The target is a bacterial heme-binding protein.

Target sequence: MASGLTLERVEQCLQQGKAEAQRLGVEAAIVVVDAAGHLMGALRFAEALWVTPQIAQAKATTAVAFRASTAELETRWQERPMFANSVLNLSPGQFVVGKGAVPIVMDGTVVGAVGVSGGIPADLDHTIAEAAVA

Starting nanobody, numbered sequentially along the chain: QVQLVESGGGLVQPGGSLRLSCAASGSTSSIKIMGWYRQAPGEQRESVASMSRKGGTYYADSVKGRFTISRDNAKNTVALQMNSLKPEDTAVYYCHAVSRRSGLIPEYWGQGTQVTVSS

Computed backbone of the complex, before any changes:
């Protein structure tokens, strides 16, 4: 079986996320990573803060590492703050637990994730990520 | 530089309706998103609904189908129509705006208006 995450799919995710960010008025960064957490594509709205793409990528990396949206991970770990903090320290800068990343699933398999940052509140980032993977 | 003034809160029975309104003044052309948050006693403040300048809407799952956000760009107002109200909707509701100018992303908050849903 091939890797499952094609460049065409990555471009589709980026464009679907861009459209939703525009609809919601969010100056976002949108990042797609593959199943190993490696960057496959990114875009940054011109007025997004310079740190926003880094946050978006870290959210995406977290989603593929745990095969769950970061919204779900927030809920799952809200009563386990010491565990959540330990996860963040496994590889400084690689993980962010905050709403805005959603796995890309193909044929029942997580093949990557979309991560989004820049929305206020972060629920907007999650909404954008959901639209991106649709 | 943006002031937000809410109105329309009050006491209502379960199943009833209220309409909140928020008027923005000041540097309103810089506003990108307006919306509503709420905070119940002992809870964290949560987003309820928002609307971008282009009319895109977001709703929290707990209010979808019952609440409708609308915006009058000419009057710089945002309204929240709240139908089928439940006791769990009891909270202070805050108008919120996000602006964008010269690389800054300031947020503005209204004073809050109490909504109480009880029999």
């Amino acid at each position: 079986m091939a890797s499952g995450l094609t460049l065409e799919r990555v471009e589709q995710c980026l464009q679907q996320g861009k459209a939703e960010a525009q609809r919601l008025g969010v100056e976002a960064a949108i990042v797609v990573v593959d199943a190993a957490g490696h960057l496959m594509g990114a875009l940054r709205f011109a007025e997004a803060l310079w740190v926003t793409p880094q946050i978006a990528q870290a959210k995406a990396t977290t989603a593929v590492a745990f095969r769950a949206s970061t919204a779900e991970l927030e809920t799952r770990w809200q009563e386990r703050p010491m565990f959540a903090n330990s996860v963040l320290n496994l590889s400084p800068g690689q993980f962010v637990v905050g709403k805005g990343a959603v796995p890309i699933v193909m044929d029942g398999t997580v093949v990557g994730a979309v991560g989004v940052s820049g929305g206020i509140p972060a629920d907007l980032d999650h909404t954008i990520a959901e639209a991106a993977v649709a | 530089q943006v002031q937000l003034v809410e109105s329309g809160g009050g006491l209502v029975q379960p199943g009833g309706s209220l309409r909140l309104s928020c008027a923005a003044s000041g540097s309103t052309s810089s506003i990108k998103i307006m919306g509503w948050y709420r905070q119940a006693p002992g809870e964290q403040r949560e987003s309820v609904a928002s609307m971008s300048r282009k009319g895109g809407t977001y709703y929290a799952d707990s209010v979808k189908g019952r609440f409708t956000i609308s915006r009058d760009n000419a009057k710089n107002t945002v309204a929240l129509q709240m139908n089928s109200l439940k006791p769990e909707d009891t909270a202070v509701y805050y108008c919120h705006a996000v602006s964008r100018r010269s690389g800054l992303i300031p947020e503005y908050w209204g004073q809050g208006t109490q909504v109480t849903v009880s029999s």

All structures and binding outcomes here are predictions, with no experimental measurements behind them.

## Candidate 1: position 107

With E to A at position 107, in CDR3, we'd expect binding to be far weaker than that of the parent sequence, the best design so far. The binder's E107 packs against I120 in a target loop, and with alanine the model cannot place the nanobody reliably. Glutamate's methylene groups may supply a nonpolar contact that alanine cannot reach.

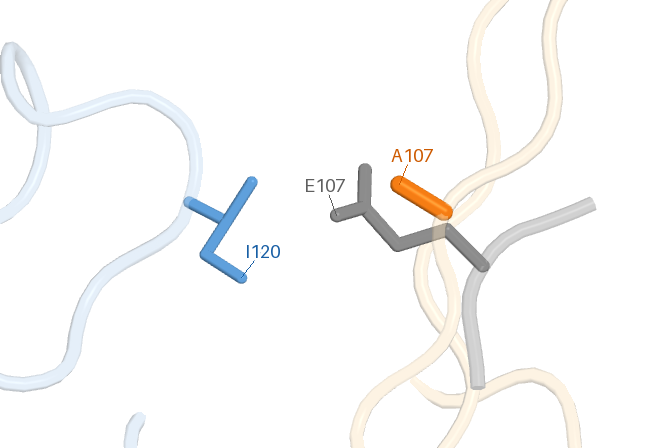
E to A at position 107 near target I120, with the old side chain gray, the new one orange and target residues blue. In every panel, a dashed line is a polar contact in that particular model; the text goes by what most predictions agree on, which may be fewer bonds.

## Candidate 2: position 107

Relative to the parent sequence, E to D at position 107 makes the predicted interaction weaker. Aspartate keeps the charge but is one carbon shorter, and it no longer holds against target I120. The binder's S52 also loses its hydrogen bond to the backbone of target R23. Length seems to matter here, so E107 stays.

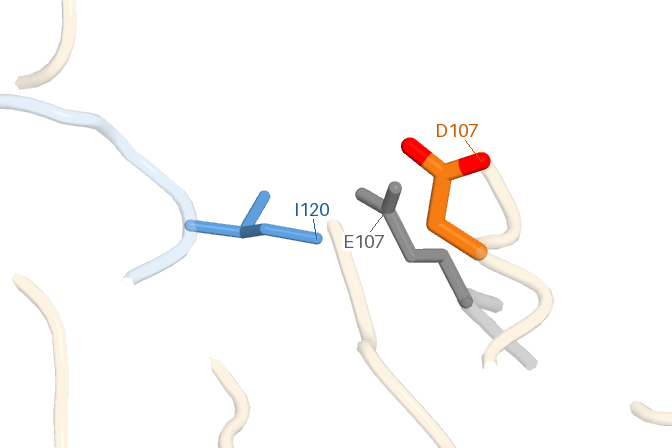
E to D at position 107, beside target I120.

## Candidate 3: position 98

Given V to I at position 98, in CDR3, the model expects diminished binding. Both side chains pack against target I120, so the contacts do not explain the decline. The extra carbon may simply fit less comfortably.

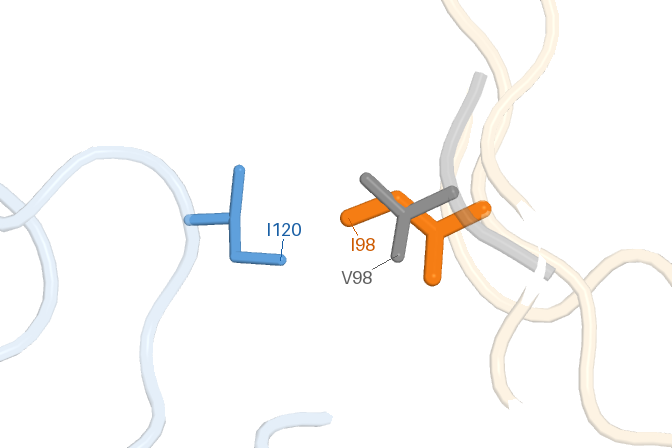
V to I at position 98, beside target I120.

## Candidate 4: position 98

Against the parent sequence, V to A at position 98 is predicted to bind much more weakly. Valine's branched side chain rests on target I120, whereas the alanine variant yields no trustworthy complex. With both a larger and a smaller residue faring worse, valine looks well sized, and it stays.

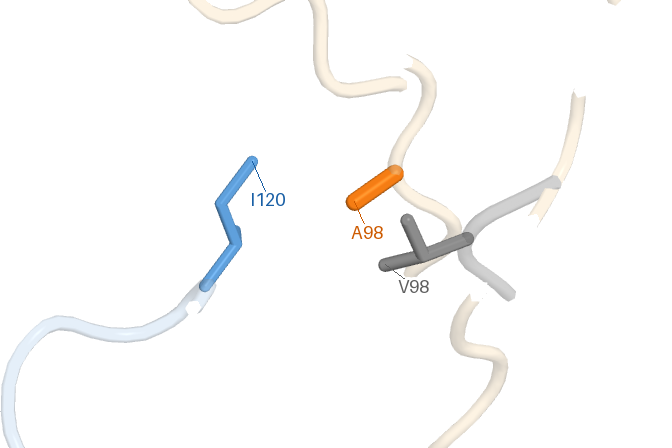
V to A at position 98, shown with target I120.

## Candidate 5: positions 33, 52 and 96

After I to V at position 33, S to W at position 52 and H to L at position 96, predicted binding is far worse than the parent sequence's. In the parent, CDR2's S52 hydrogen-bonds to the backbone of target R23 and packs on target L24. CDR1's I33 only grazes the target around G25, as CDR3's H96 does at I120.

The variant has no dependable placement. Tryptophan may crowd the serine's site, but the three swaps cannot be separated, and none is kept.

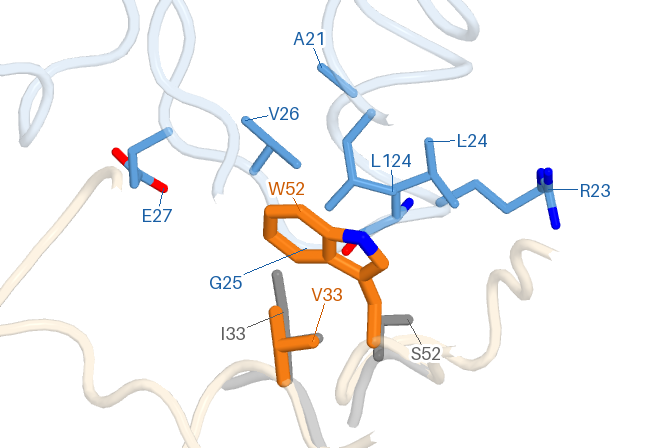
S to W at position 52 and I to V at position 33, overlaid on the earlier pose near target R23, L24 and G25.

## Candidate 6: position 58

For Y to W at position 58, in CDR2, we'd expect stronger binding than the parent sequence's. Tyrosine packs on D123 and L124 of a target helix and hydrogen-bonds to D123. Tryptophan gives up that bond but keeps the packing, and adds both packing and a hydrogen bond with target T127. Its larger ring system probably helps by covering more of the helix. This candidate becomes the parent sequence.

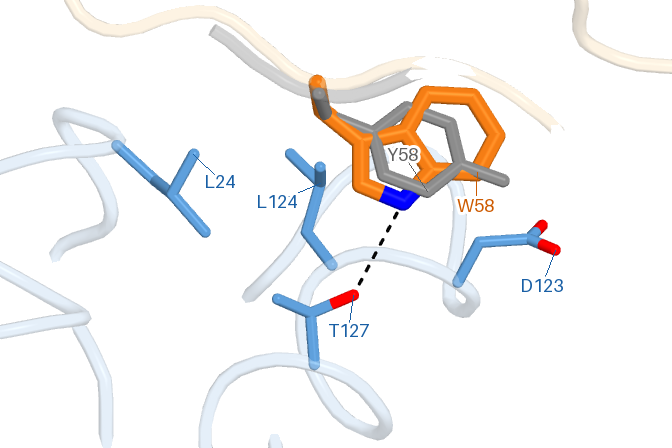
Y to W at position 58, with target L24, D123, L124 and T127.

## Candidate 7: position 57

Relative to the parent sequence, T to I at position 57, in CDR2, weakens the modelled interaction. The backbone of T57 hydrogen-bonds to target R23, while I57 loses that bond and merely brushes target R23 and L24. A bulkier side chain may nudge the main chain out of position. The swap is dropped.

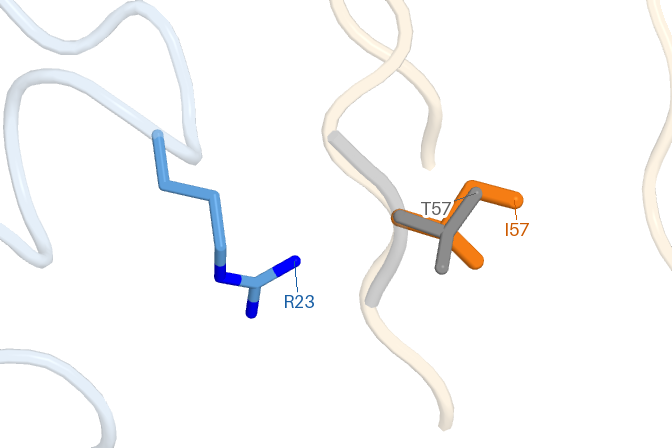
T to I at position 57, beside target R23.

## Candidate 8: position 100

Given R to Y at position 100, in CDR3, the model expects improved binding. Arginine packs on target E27 and hydrogen-bonds to the backbone of target E47. Tyrosine loses that bond but packs on both glutamates.

Other binder residues gain contacts too: K32 forms a salt bridge with target E27, I33 packs on target G25, and the backbone of S102 hydrogen-bonds to target E47. Removing arginine's positive charge may leave room for lysine's beside that acidic patch. Y100 joins the parent sequence.

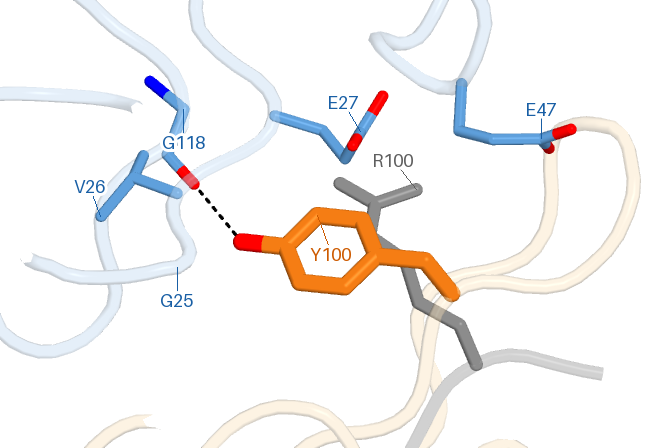
R to Y at position 100, with target G25, E27 and E47.

## Candidate 9: positions 33, 57 and 106

Against the parent sequence, I to T at position 33, T to A at position 57 and P to L at position 106 together give stronger predicted binding. T33 packs on target G25 as isoleucine does, and A57 keeps the backbone hydrogen bond to target R23. Neither residue at CDR3 position 106 touches the target consistently.

The binder's K32 gains packing on target G25, which may contribute, but no single swap can be credited. All three carry forward.

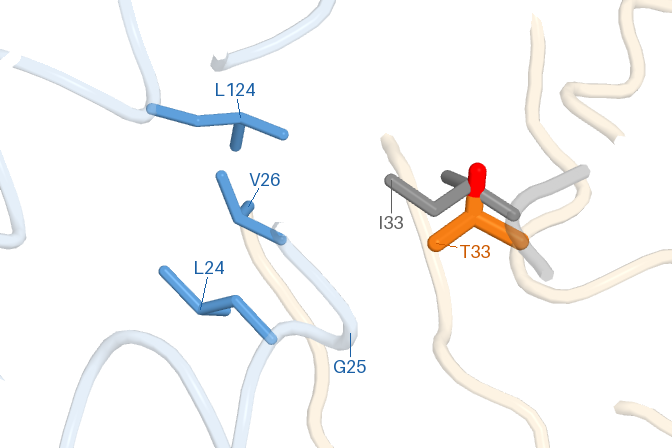
I to T at position 33, with target L24, G25, V26 and L124.

## Candidate 10: positions 50, 52 and 56

After S to H at position 50, S to K at position 52 and G to L at position 56, predicted binding falls far below the parent sequence's. In the parent, S50 lightly touches target L124, while S52 and G56 sit by target R23 and L24. The model finds no convincing arrangement for the variant. Enlarging three small CDR2 residues at once may block close approach, and the set is discarded.

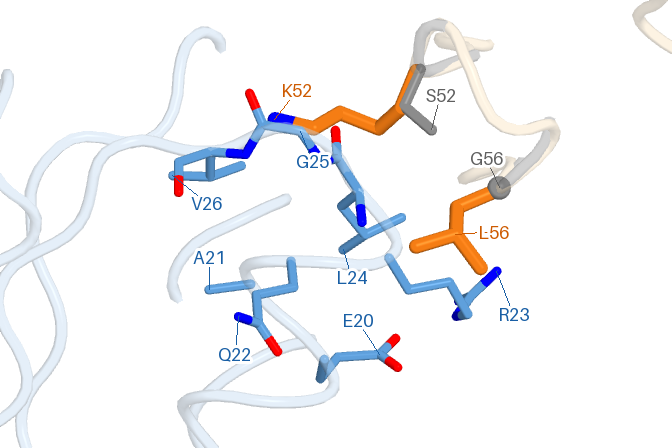
S to K at position 52 and G to L at position 56, overlaid on the earlier pose near target R23 and L24.

## Candidate 11: position 52

For S to N at position 52, we'd expect much weaker binding than the parent sequence's. Asparagine retains serine's contacts and even adds a hydrogen bond to the backbone of target L24. However, the binder's K32 and T33 stop packing on target G25, and its Y100 stops packing on target E27. The larger side chain seems to buy a local bond at the expense of the wider fit, so S52 stays.

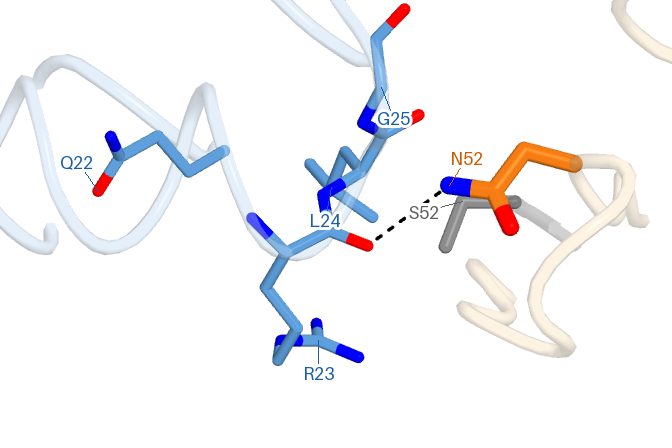
S to N at position 52, with target R23, L24 and G25.

## Candidate 12: position 98

Relative to the parent sequence, V to D at position 98 makes the predicted interaction far weaker. Valine's packing on target I120 dwindles to a glancing contact, and the binder's K32 comes off target G25. A carboxylate is costly to strip of water and probably suits this hydrophobic partner poorly. V98 remains.

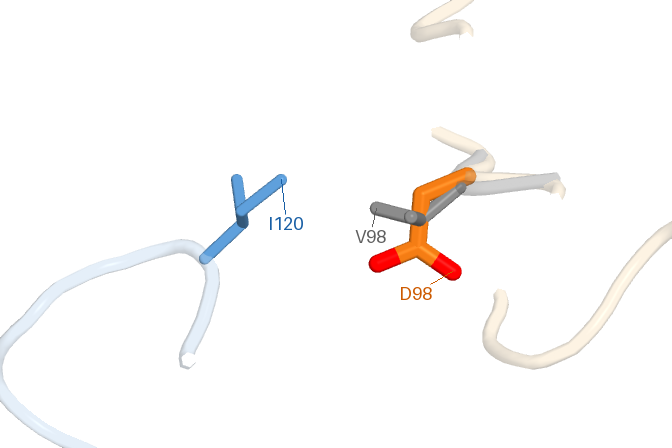
V to D at position 98, beside target I120.

## Candidate 13: positions 52, 100 and 105

Given S to D at position 52, Y to M at position 100 and I to V at position 105, the model expects greatly diminished binding. D52 packs on target L24 and G25 but loses the bond to the R23 backbone, plausibly because a carboxylate cannot donate a hydrogen. M100 keeps target E27 but loses E47. In CDR3, I105 packs on target L49, whereas V105 only skims target I120.

The binder also loses K32's salt bridge and T33's packing. Any of these changes could contribute, and the parent sequence stands.

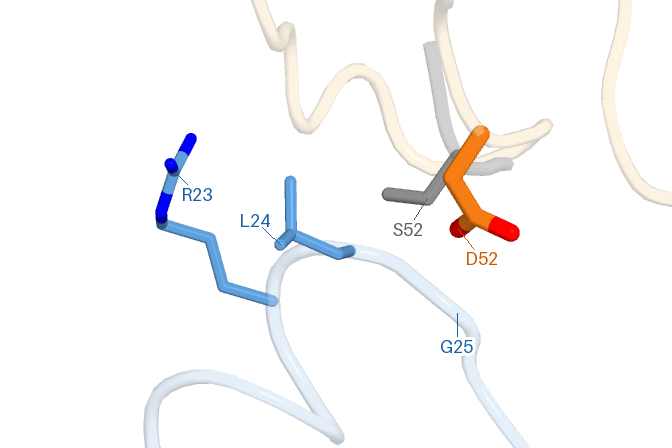
S to D at position 52, with target R23, L24 and G25.

## Candidate 14: positions 32, 52 and 54

Against the parent sequence, K to I at position 32, S to R at position 52 and K to R at position 54 give far weaker predicted binding. The variant cannot be positioned with confidence. Isoleucine cannot replace K32's salt bridge to target E27, and arginine may be too large for S52's site, while CDR2's K54 has no regular target contact to lose. The swaps are not separated, and none is retained.

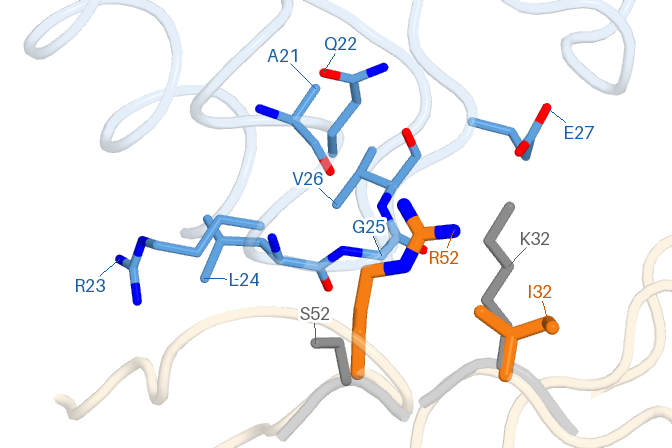
S to R at position 52 and K to I at position 32, overlaid on the earlier pose near target R23, G25 and E27.

## Candidate 15: position 58

After W to M at position 58, predicted binding is worse than the parent sequence's. Methionine still packs on target D123 and L124 but loses both contacts with T127, and the binder's A57 loses its backbone bond to target R23. A flexible chain apparently cannot match tryptophan's broad ring and hydrogen-bond donor. W58 stays.

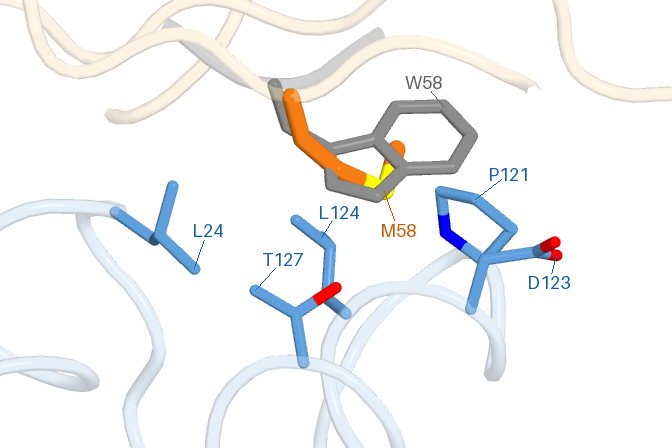
W to M at position 58, with target D123, L124 and T127.

## Candidate 16: positions 52, 57 and 100

For S to L at position 52, A to P at position 57 and Y to V at position 100, we'd expect far weaker binding than the parent sequence's. The nanobody shifts on the target. L52 trades target R23 and L24 for V26, and V100 loses steady contact altogether.

P57 keeps the backbone bond to target R23 and the binder's G56 adds another, but its K32 and T33 lose their hold on the target's G25–E27 loop. These losses seem to outweigh the gain, and the swaps are set aside together.

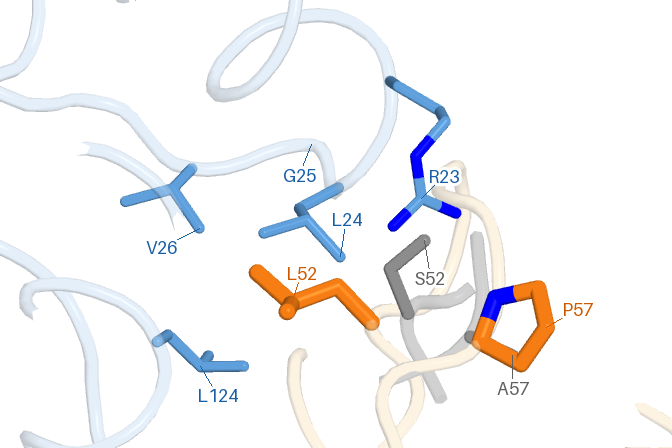
S to L at position 52 and A to P at position 57 near target R23, L24 and V26, with the old binder overlaid on the new pose.

## What the predictions favor

The best design overall is candidate 9, which has a confidently modelled interface and is predicted to bind far better than the starting nanobody. Its new residues are T33, A57, W58, Y100 and L106.

Final sequence: QVQLVESGGGLVQPGGSLRLSCAASGSTSSIKTMGWYRQAPGEQRESVASMSRKGGAWYADSVKGRFTISRDNAKNTVALQMNSLKPEDTAVYYCHAVSYRSGLILEYWGQGTQVTVSS

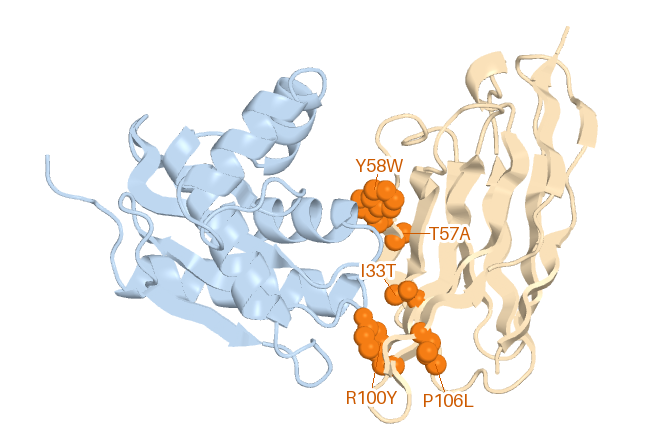
The final complex, with the target pale blue, the binder pale orange and the side chains that differ from the start as orange spheres.

At the target's R23 and L24, the predictions favor a small hydrogen-bond donor at binder position 52 and a compact residue at 57 that preserves the backbone bond. Against the target helix bearing D123, L124 and T127, they favor tryptophan at 58. By the target's G25, E27 and E47, the preferred arrangement is an aromatic ring at 100, lysine at 32 for the salt bridge, and T33 packing alongside.

Target I120 is best served by valine at 98 and glutamate at 107. The binder's I105 covers target L49, and its framework residues Y37 and S47 rest on target P121, with S47 also hydrogen-bonding to target D123. These three residues are never varied alone.

The predictions discourage shortening 107, resizing or charging 98, putting isoleucine at 57, and enlarging 52, though only asparagine is tested there by itself. An extra hydrogen bond is unlikely to help if it costs the surrounding packing.